# Variants of a minibinder against ribosomal protein bS6

Target, small ribosomal subunit protein bS6 from Bacillota: MPVLCFERSQKRPKGGVHMKKYEIMYIVNASLDDAAFKTVSDRLHATITENGGSIDKVDDWGVKEFAYEIDHMKKGHYVVINVTANNAGVFEFQRLSRISNNVIRIMVVKTESEK

Starting design, an 80-residue minibinder: SERLRKALAERLGIPEEEAEKKMRMAEDAFELYLPKPGEAEIEDIIHDGKGRKVAMRLKARRYKSGRLEIYLLDVEVLPQ

The predicted pose of the binder on its target:
Amino acid sequence: MPVLCFERSQKRPKGGVHMKKYEIMYIVNASLDDAAFKTVSDRLHATITENGGSIDKVDDWGVKEFAYEIDHMKKGHYVVINVTANNAGVFEFQRLSRISNNVIRIMVVKTESEK
Amino acid sequence: SERLRKALAERLGIPEEEAEKKMRMAEDAFELYLPKPGEAEIEDIIHDGKGRKVAMRLKARRYKSGRLEIYLLDVEVLPQ
């Protein structure tokens, strides 16, 4: 009977998750149109939020020229995000970036722990 | 430092000049991300135009004097 649909809470049980603050810069192929860029950006951000973290700030720097060529490209689309995340979220962000051809580079910066 | 460049060149199997360029890219990132005193770790994953991916893990400390010290934690070439 469908009346028994409340058999389990849909809330995820508390895990032993240690949240830390990270600053992540990622650089996307500057040749992507706005829709393709948004798809890449949304997927990267989802790795954090789907693992229980949050995107605390997004600072889109737009297209910038490199001081040196990266992968034979002269420019890229830079985005800086501040996130609160566990190791699983950051690992997934890095994993997705490694297999994504339109992601040129990422830098995941761990800041010092809060006081 | 010059030792960091040599270590990177050996781990990647590339000329020291190319290792210098990769080190400069990391240094520029620290100048951008750690402009104030503090500590940071960078994991830099770059798609190599030769079909390799390079993961570099670096740590930096910025002192109140403005001095930036950079330490190489690990370098890994990830074949595709």
């Amino acid at each position: 009977m469908p009346v028994l649909c409340f058999e389990r809470s849909q809330k995820r049980p508390k895990g032993g998750v240690h949240m830390k603050k990270y600053e992540i810069m990622y650089i996307v192929n500057a040749s992507l149109d706005d829709a393709a860029f948004k798809t890449v950006s949304d997927r990267l951000h989802a790795t954090i939020t789907e693992n229980g973290g949050s995107i605390d700030k997004v600072d889109d720097w737009g297209v910038k020229e490199f001081a040196y060529e990266i992968d034979h490209m002269k420019k890229g689309h830079y985005v800086v995000i501040n996130v609160t995340a566990n190791n699983a979220g950051v690992f997934e962000f890095q994993r997705l970036s490694r297999i994504s051809n339109n992601v040129i580079r990422i830098m995941v910066v761990k800041t010092e722990s809060e006081k | 430092s010059e030792r960091l460049r040599k270590a990177l060149a050996e781990r990647l199997g590339i000329p020291e000049e190319e290792a210098e360029k990769k080190m400069r890219m990391a240094e520029d990132a620290f100048e951008l991300y750690l402009p104030k005193p503090g500590e940071a770790e960078i994991e830099d994953i770059i798609h190599d135009g030769k079909g390799r991916k390079v993961a570099m893990r670096l740590k930096a400390r910025r002192y109140k004097s403005g001095r930036l010290e950079i330490y190489l934690l690990d370098v890994e070439v990830l074949p595709q």

The site covers the target's strands around Met107, a loop bearing Tyr68 and Asp71, and a helix bearing Arg98. In the starting design, the binder's second helix lies against the sheet and loop, while its first strand pairs with the target strand containing Ile106 to Lys110.

All structures and outcomes here are model predictions, and none comes from an experiment. Each candidate is made from and compared with the baseline, the best design up to that point.

## Glutamate in place of Asp28

Glutamate in place of Asp28 leaves predicted affinity essentially unchanged. The aspartate, in the second helix, only grazes target Ala67, and the longer glutamate finds no lasting partner. The starting design remains the baseline.

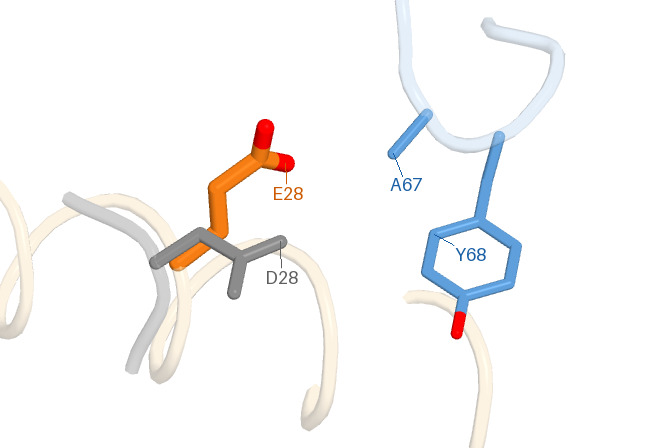
Glutamate (orange) in place of Asp28 (gray), with target Ala67 and Tyr68 (blue). Each close-up shows one of several predicted models, with close polar atoms joined by dashes; the text counts only contacts that most of the models share.

## Serine in place of Met25 and leucine in place of Ile42

With serine in place of Met25 and leucine in place of Ile42, the candidate far outperforms the baseline in silico. In the second helix, methionine rests against target Ile70 and Arg105, whereas the small, polar serine meets Tyr68 and hydrogen-bonds to Arg105. In the first strand, position 42 keeps target Met107 and exchanges Val109 for Arg105.

The binder also settles differently, with Glu39 now pairing with the backbone of target Lys110. Binder Phe30 and Ala40 gain target Met107 and Val109, respectively, while binder Leu32 and Tyr33 lose some packing. This comparison cannot divide the credit between the mutations. Both are carried forward.

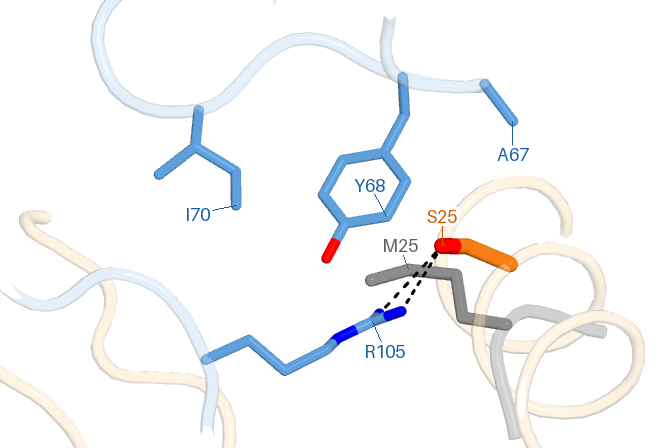
Serine in place of binder Met25, with target Ala67, Tyr68, Ile70 and Arg105.

## Leucine in place of Phe30

Predicted affinity decreases sharply with leucine in place of Phe30. Either side chain reaches target Met107 from the second helix, but the binder moves, losing hydrogen bonds from its His47 and Lys53 to target Asp71 and Arg98. The broad aromatic ring may support a seating that leucine cannot. Phe30 stays.

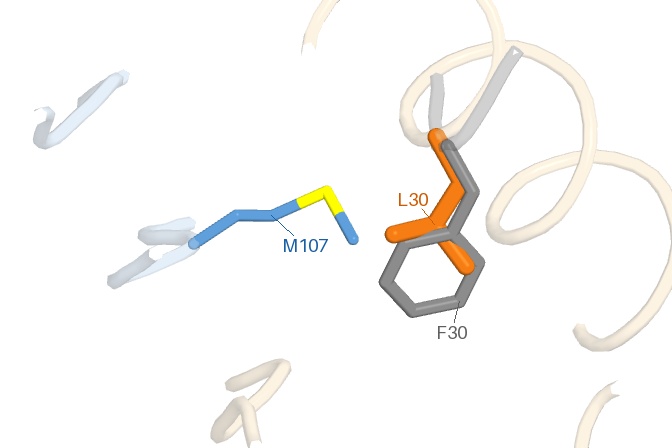
Leucine in place of Phe30, with target Met107.

## Glutamine in place of Lys53

Glutamine in place of Lys53 is predicted to be harmful. From the second strand, lysine donates hydrogen bonds to the backbone of target Arg98 and Ser100. The shorter, neutral glutamine merely brushes that stretch, and a new bond from binder His47 to the backbone of target Asn101 apparently fails to compensate. Lysine is retained.

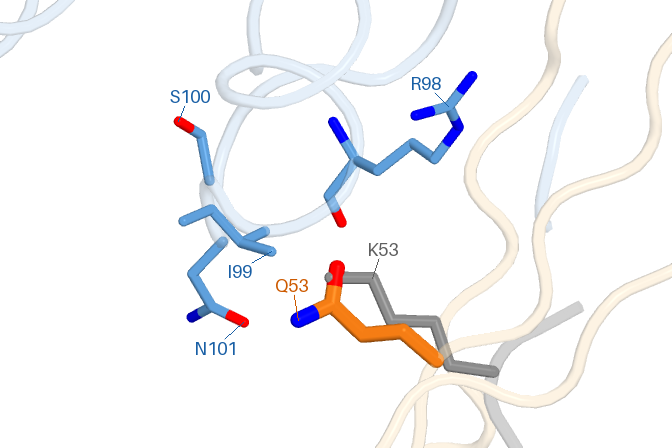
Glutamine in place of Lys53, with target Arg98, Ile99, Ser100 and Asn101.

## Glutamate in place of Ser25

The candidate with glutamate in place of Ser25 underperforms badly in silico. Glutamate still lies against target Tyr68 and adds a backbone hydrogen bond there, but serine's bond to target Arg105 disappears. No salt bridge replaces it, suggesting that the larger, charged group is poorly accommodated. Serine stays.

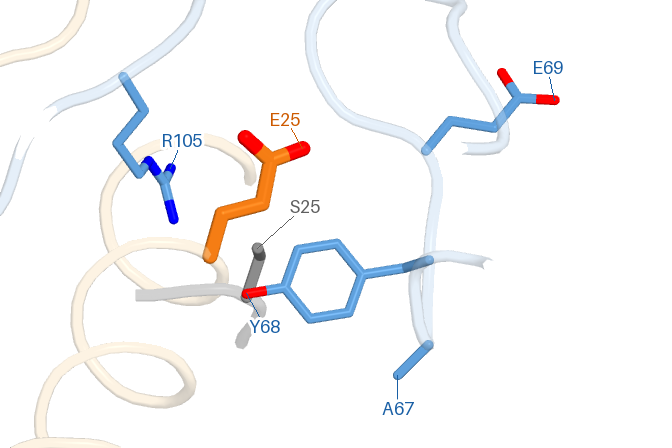
Glutamate in place of Ser25, with target Ala67, Tyr68, Glu69 and Arg105.

## Isoleucine in place of Ala55

Isoleucine in place of Ala55 is predicted to be harmless but brings no gain. Unlike alanine, it reaches target Arg98 from the second strand, and the first strand gains some packing too. However, binder Glu43 and Leu78 stop packing against that arginine, so the changes may cancel. The baseline stands.

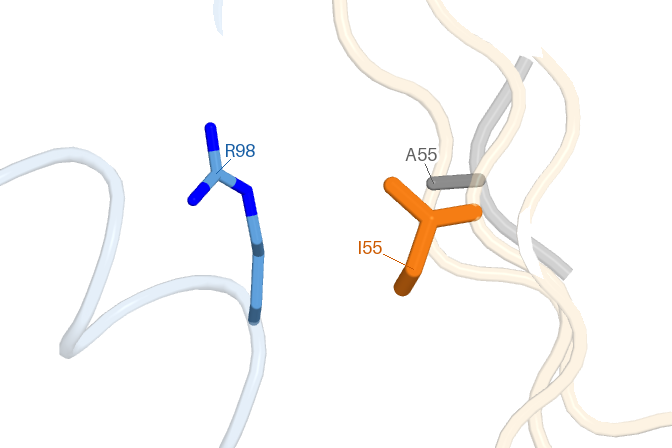
Isoleucine in place of Ala55, with target Arg98.

## Valine in place of Lys22 and leucine in place of Arg57

Together, valine in place of Lys22 and leucine in place of Arg57 greatly decrease predicted affinity. Position 22, in the second helix, has no persistent target contact in either form. In the second strand, leucine removes a positive charge near target Arg98 and skims target Arg8. Binder Glu76 gains a salt bridge to Arg98, while binder Ser25 loses target Tyr68. These contacts do not readily explain so large a loss, and neither mutation can be singled out. Both are dropped.

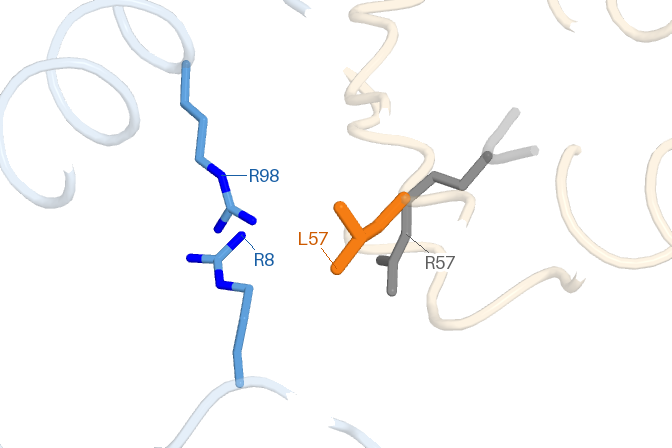
Leucine in place of Arg57, with target Arg8 and Arg98.

## Isoleucine in place of Ala29

Isoleucine in place of Ala29 is predicted to be very harmful. Alanine, in the second helix, lightly touches target Arg105 and Met107. Isoleucine presses against target Met25 and Met107, but binder Lys53 loses its bond to the backbone of target Arg98. A branched side chain may be too bulky between helix and sheet. Alanine is kept.

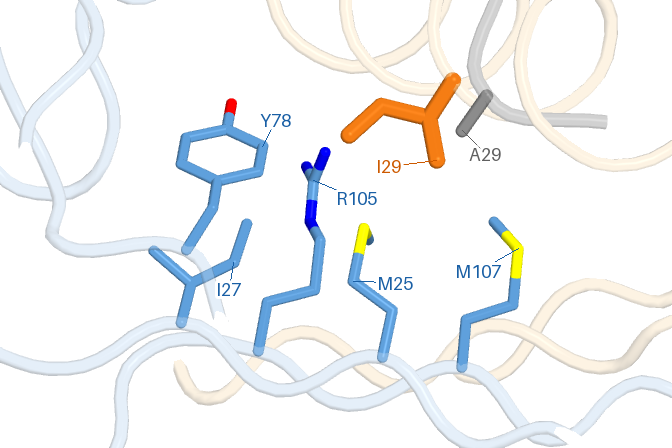
Isoleucine in place of Ala29, with target Met25, Ile27, Tyr78, Arg105 and Met107.

## Serine in place of Lys53

With serine in place of Lys53, predicted affinity decreases. The hydrogen bonds to the backbone of target Arg98 and Ser100 vanish without replacement. Taken with the glutamine result, this suggests that lysine's reach, its charge or both matter near the end of the target helix. Lys53 remains.

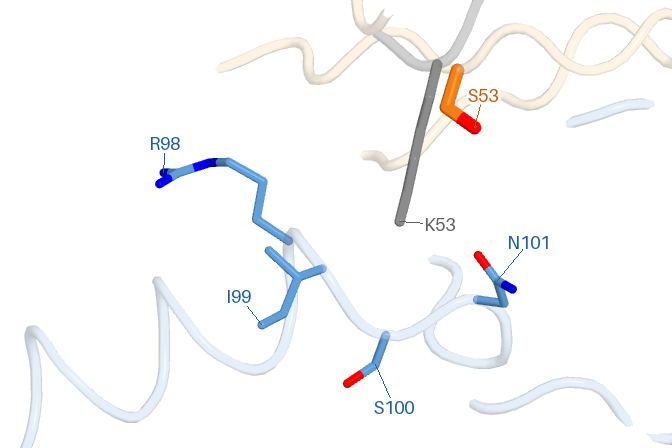
Serine in place of Lys53, with target Arg98, Ile99, Ser100 and Asn101.

## Methionine in place of Tyr33

Methionine in place of Tyr33 increases predicted affinity. Tyrosine, at the end of the second helix, contacts target Met25 and Met107. Methionine keeps both and adds target Glu23 and Val80, while binder Leu32 regains target Trp61. A flexible, nonpolar chain probably conforms to this largely hydrophobic sheet better than a rigid ring does. This candidate becomes the baseline.

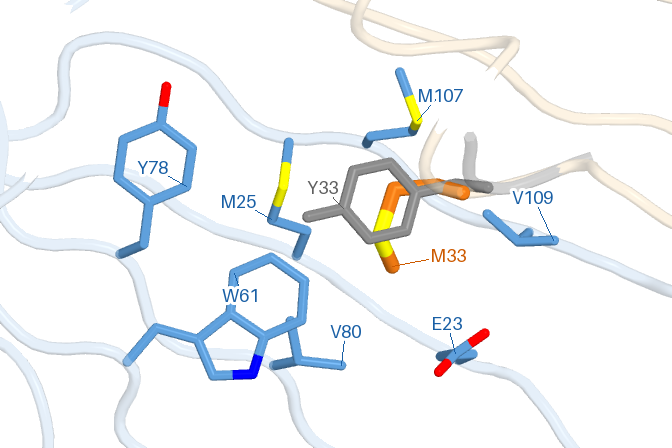
Methionine in place of Tyr33, with target residues including Glu23, Met25, Trp61, Val80 and Met107.

## Valine in place of Arg24

The candidate with valine in place of Arg24 roughly matches the baseline in silico. Both residues lean on target Tyr68 from the second helix, although binder Ser25 loses its own contact with that tyrosine. Arginine's charge seems dispensable here, but the mutation is not adopted.

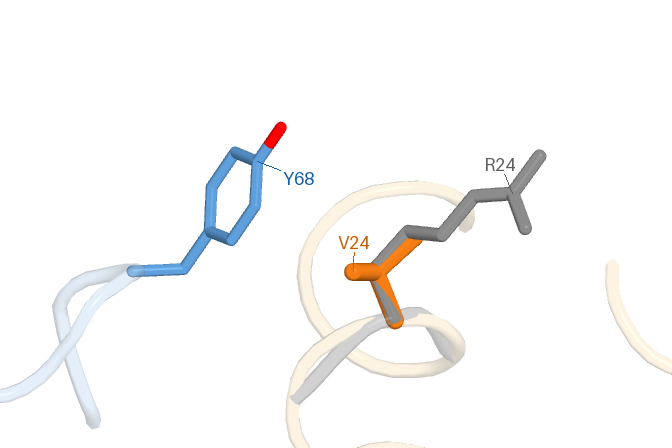
Valine in place of Arg24, with target Tyr68.

## Tyrosine in place of Leu34

Predicted affinity decreases steeply with tyrosine in place of Leu34. This loop position goes from grazing target Val109 to resting against it, but the binder is displaced. Its Met33 loses target Val80, and its Pro37 loses a backbone hydrogen bond with target Glu112. Making room for the ring plausibly costs more than the added contacts return. Leucine stays.

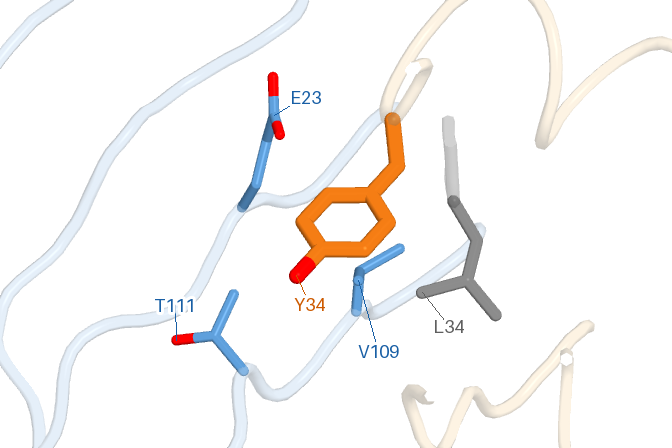
Tyrosine in place of Leu34, with target Glu23, Val109 and Thr111.

## Tyrosine in place of Ile46

Tyrosine in place of Ile46 is predicted to be neutral. Both side chains sit against target Asp71 from the first strand, and the ring and hydroxyl add no new interaction. The baseline is unchanged.

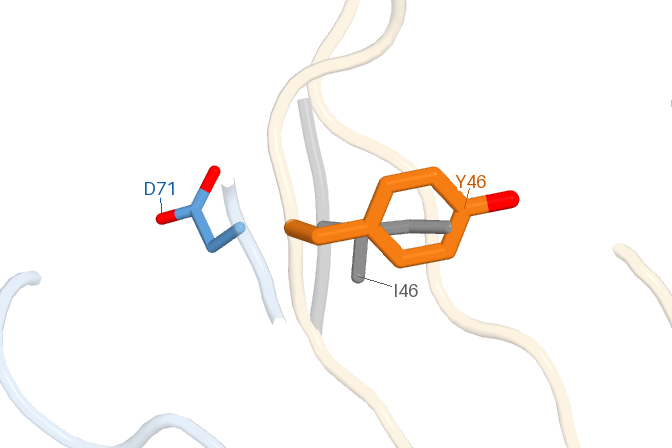
Tyrosine in place of Ile46, with target Asp71.

## Methionine in place of Ser25

Methionine in place of Ser25, a return to the starting residue, strongly underperforms in silico. It spreads across target Phe66, Tyr68 and Ile70, but the hydrogen bond to target Arg105 is lost, as is that between binder His47 and target Asp71. Because Leu42 is still present, this comparison isolates serine's contribution. Together with the glutamate result, it suggests a preference for a small hydrogen-bonding residue. Serine is retained.

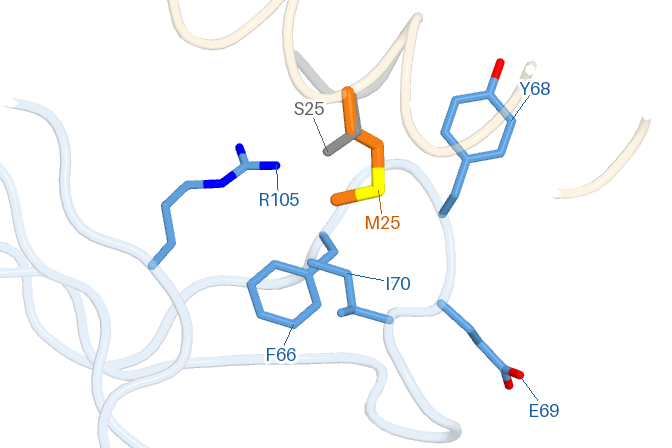
Methionine in place of Ser25, with target Phe66, Tyr68, Glu69, Ile70 and Arg105.

## Aspartate in place of Glu39

Predicted affinity holds about level with aspartate in place of Glu39. This first-strand position pairs with target Lys110 through backbone atoms, an interaction that survives shortening the side chain. Glu39 remains in the baseline.

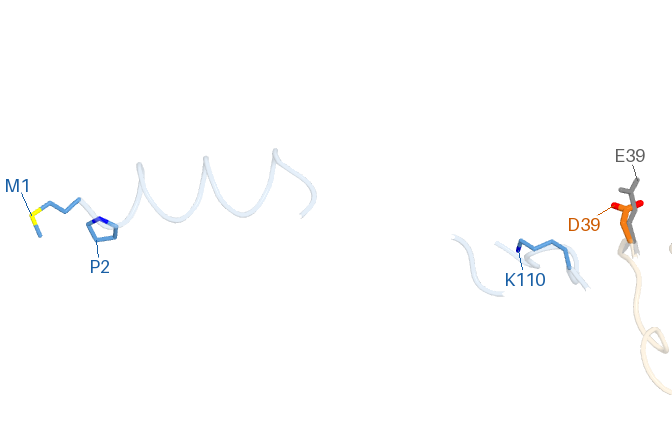
Aspartate in place of Glu39, with target Met1, Pro2 and Lys110.

## Isoleucine in place of Glu41

Isoleucine in place of Glu41 is predicted to be helpful. Backbone pairing with target Val108 persists, and binder Lys36 gains contact with target Thr111. The local contacts do not explain the improvement, although β-branched isoleucine favors strand geometry and may steady the paired edge. The mutation is kept.

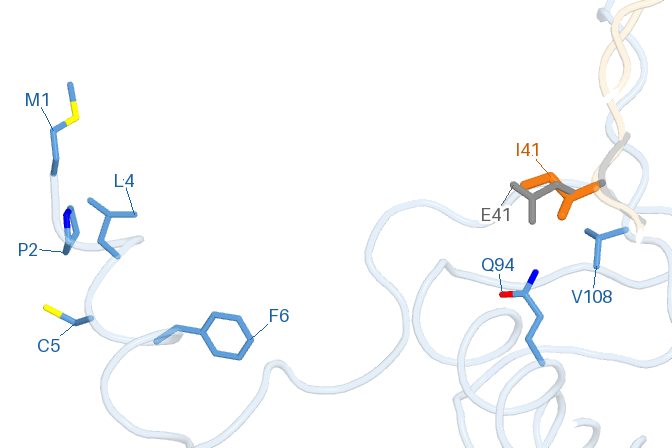
Isoleucine in place of Glu41, with target residues including Leu4, Phe6, Gln94 and Val108.

## The design with Ser25, Met33, Ile41 and Leu42

Best design overall: SERLRKALAERLGIPEEEAEKKMRSAEDAFELMLPKPGEAILEDIIHDGKGRKVAMRLKARRYKSGRLEIYLLDVEVLPQ

This design far outperforms the starting one in silico, and its interface is predicted with confidence.

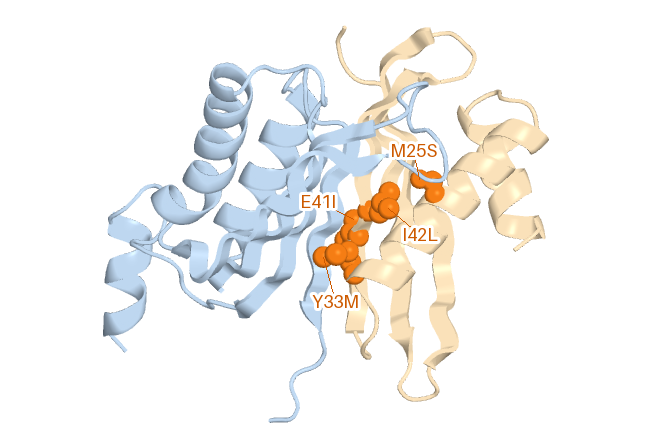
The final complex, with the target in pale blue, the binder in pale orange and side chains that differ from the start as orange spheres.

## What the predictions favor

The predictions favor a binder strand paired with the target backbone from Ile104 to Lys110. Along that strand, isoleucine is preferred to glutamate at position 41, and binder Glu43 and Asp44 form salt bridges with target Arg98 and Arg105. Binder Leu42 contacts target Arg105 and Met107, although its separate contribution is untested.

On the binder helix, the preferred residues are a small, polar serine at 25 beside target Tyr68 and Arg105, a compact alanine at 29, an aromatic phenylalanine at 30 against target Met107, and a flexible methionine at 33 over the sheet. In the second strand, a long, positive lysine at 53 reaches the target backbone around Arg98.

Binder positions 24, 28, 39, 46 and 55 tolerate the mutations tried. The predictions disfavor added bulk at 25, 29 or 34, leucine at 30, shorter neutral residues at 53, and valine at 22 combined with leucine at 57. Extra local packing appears to be a poor trade when it disturbs hydrogen bonds elsewhere in the interface.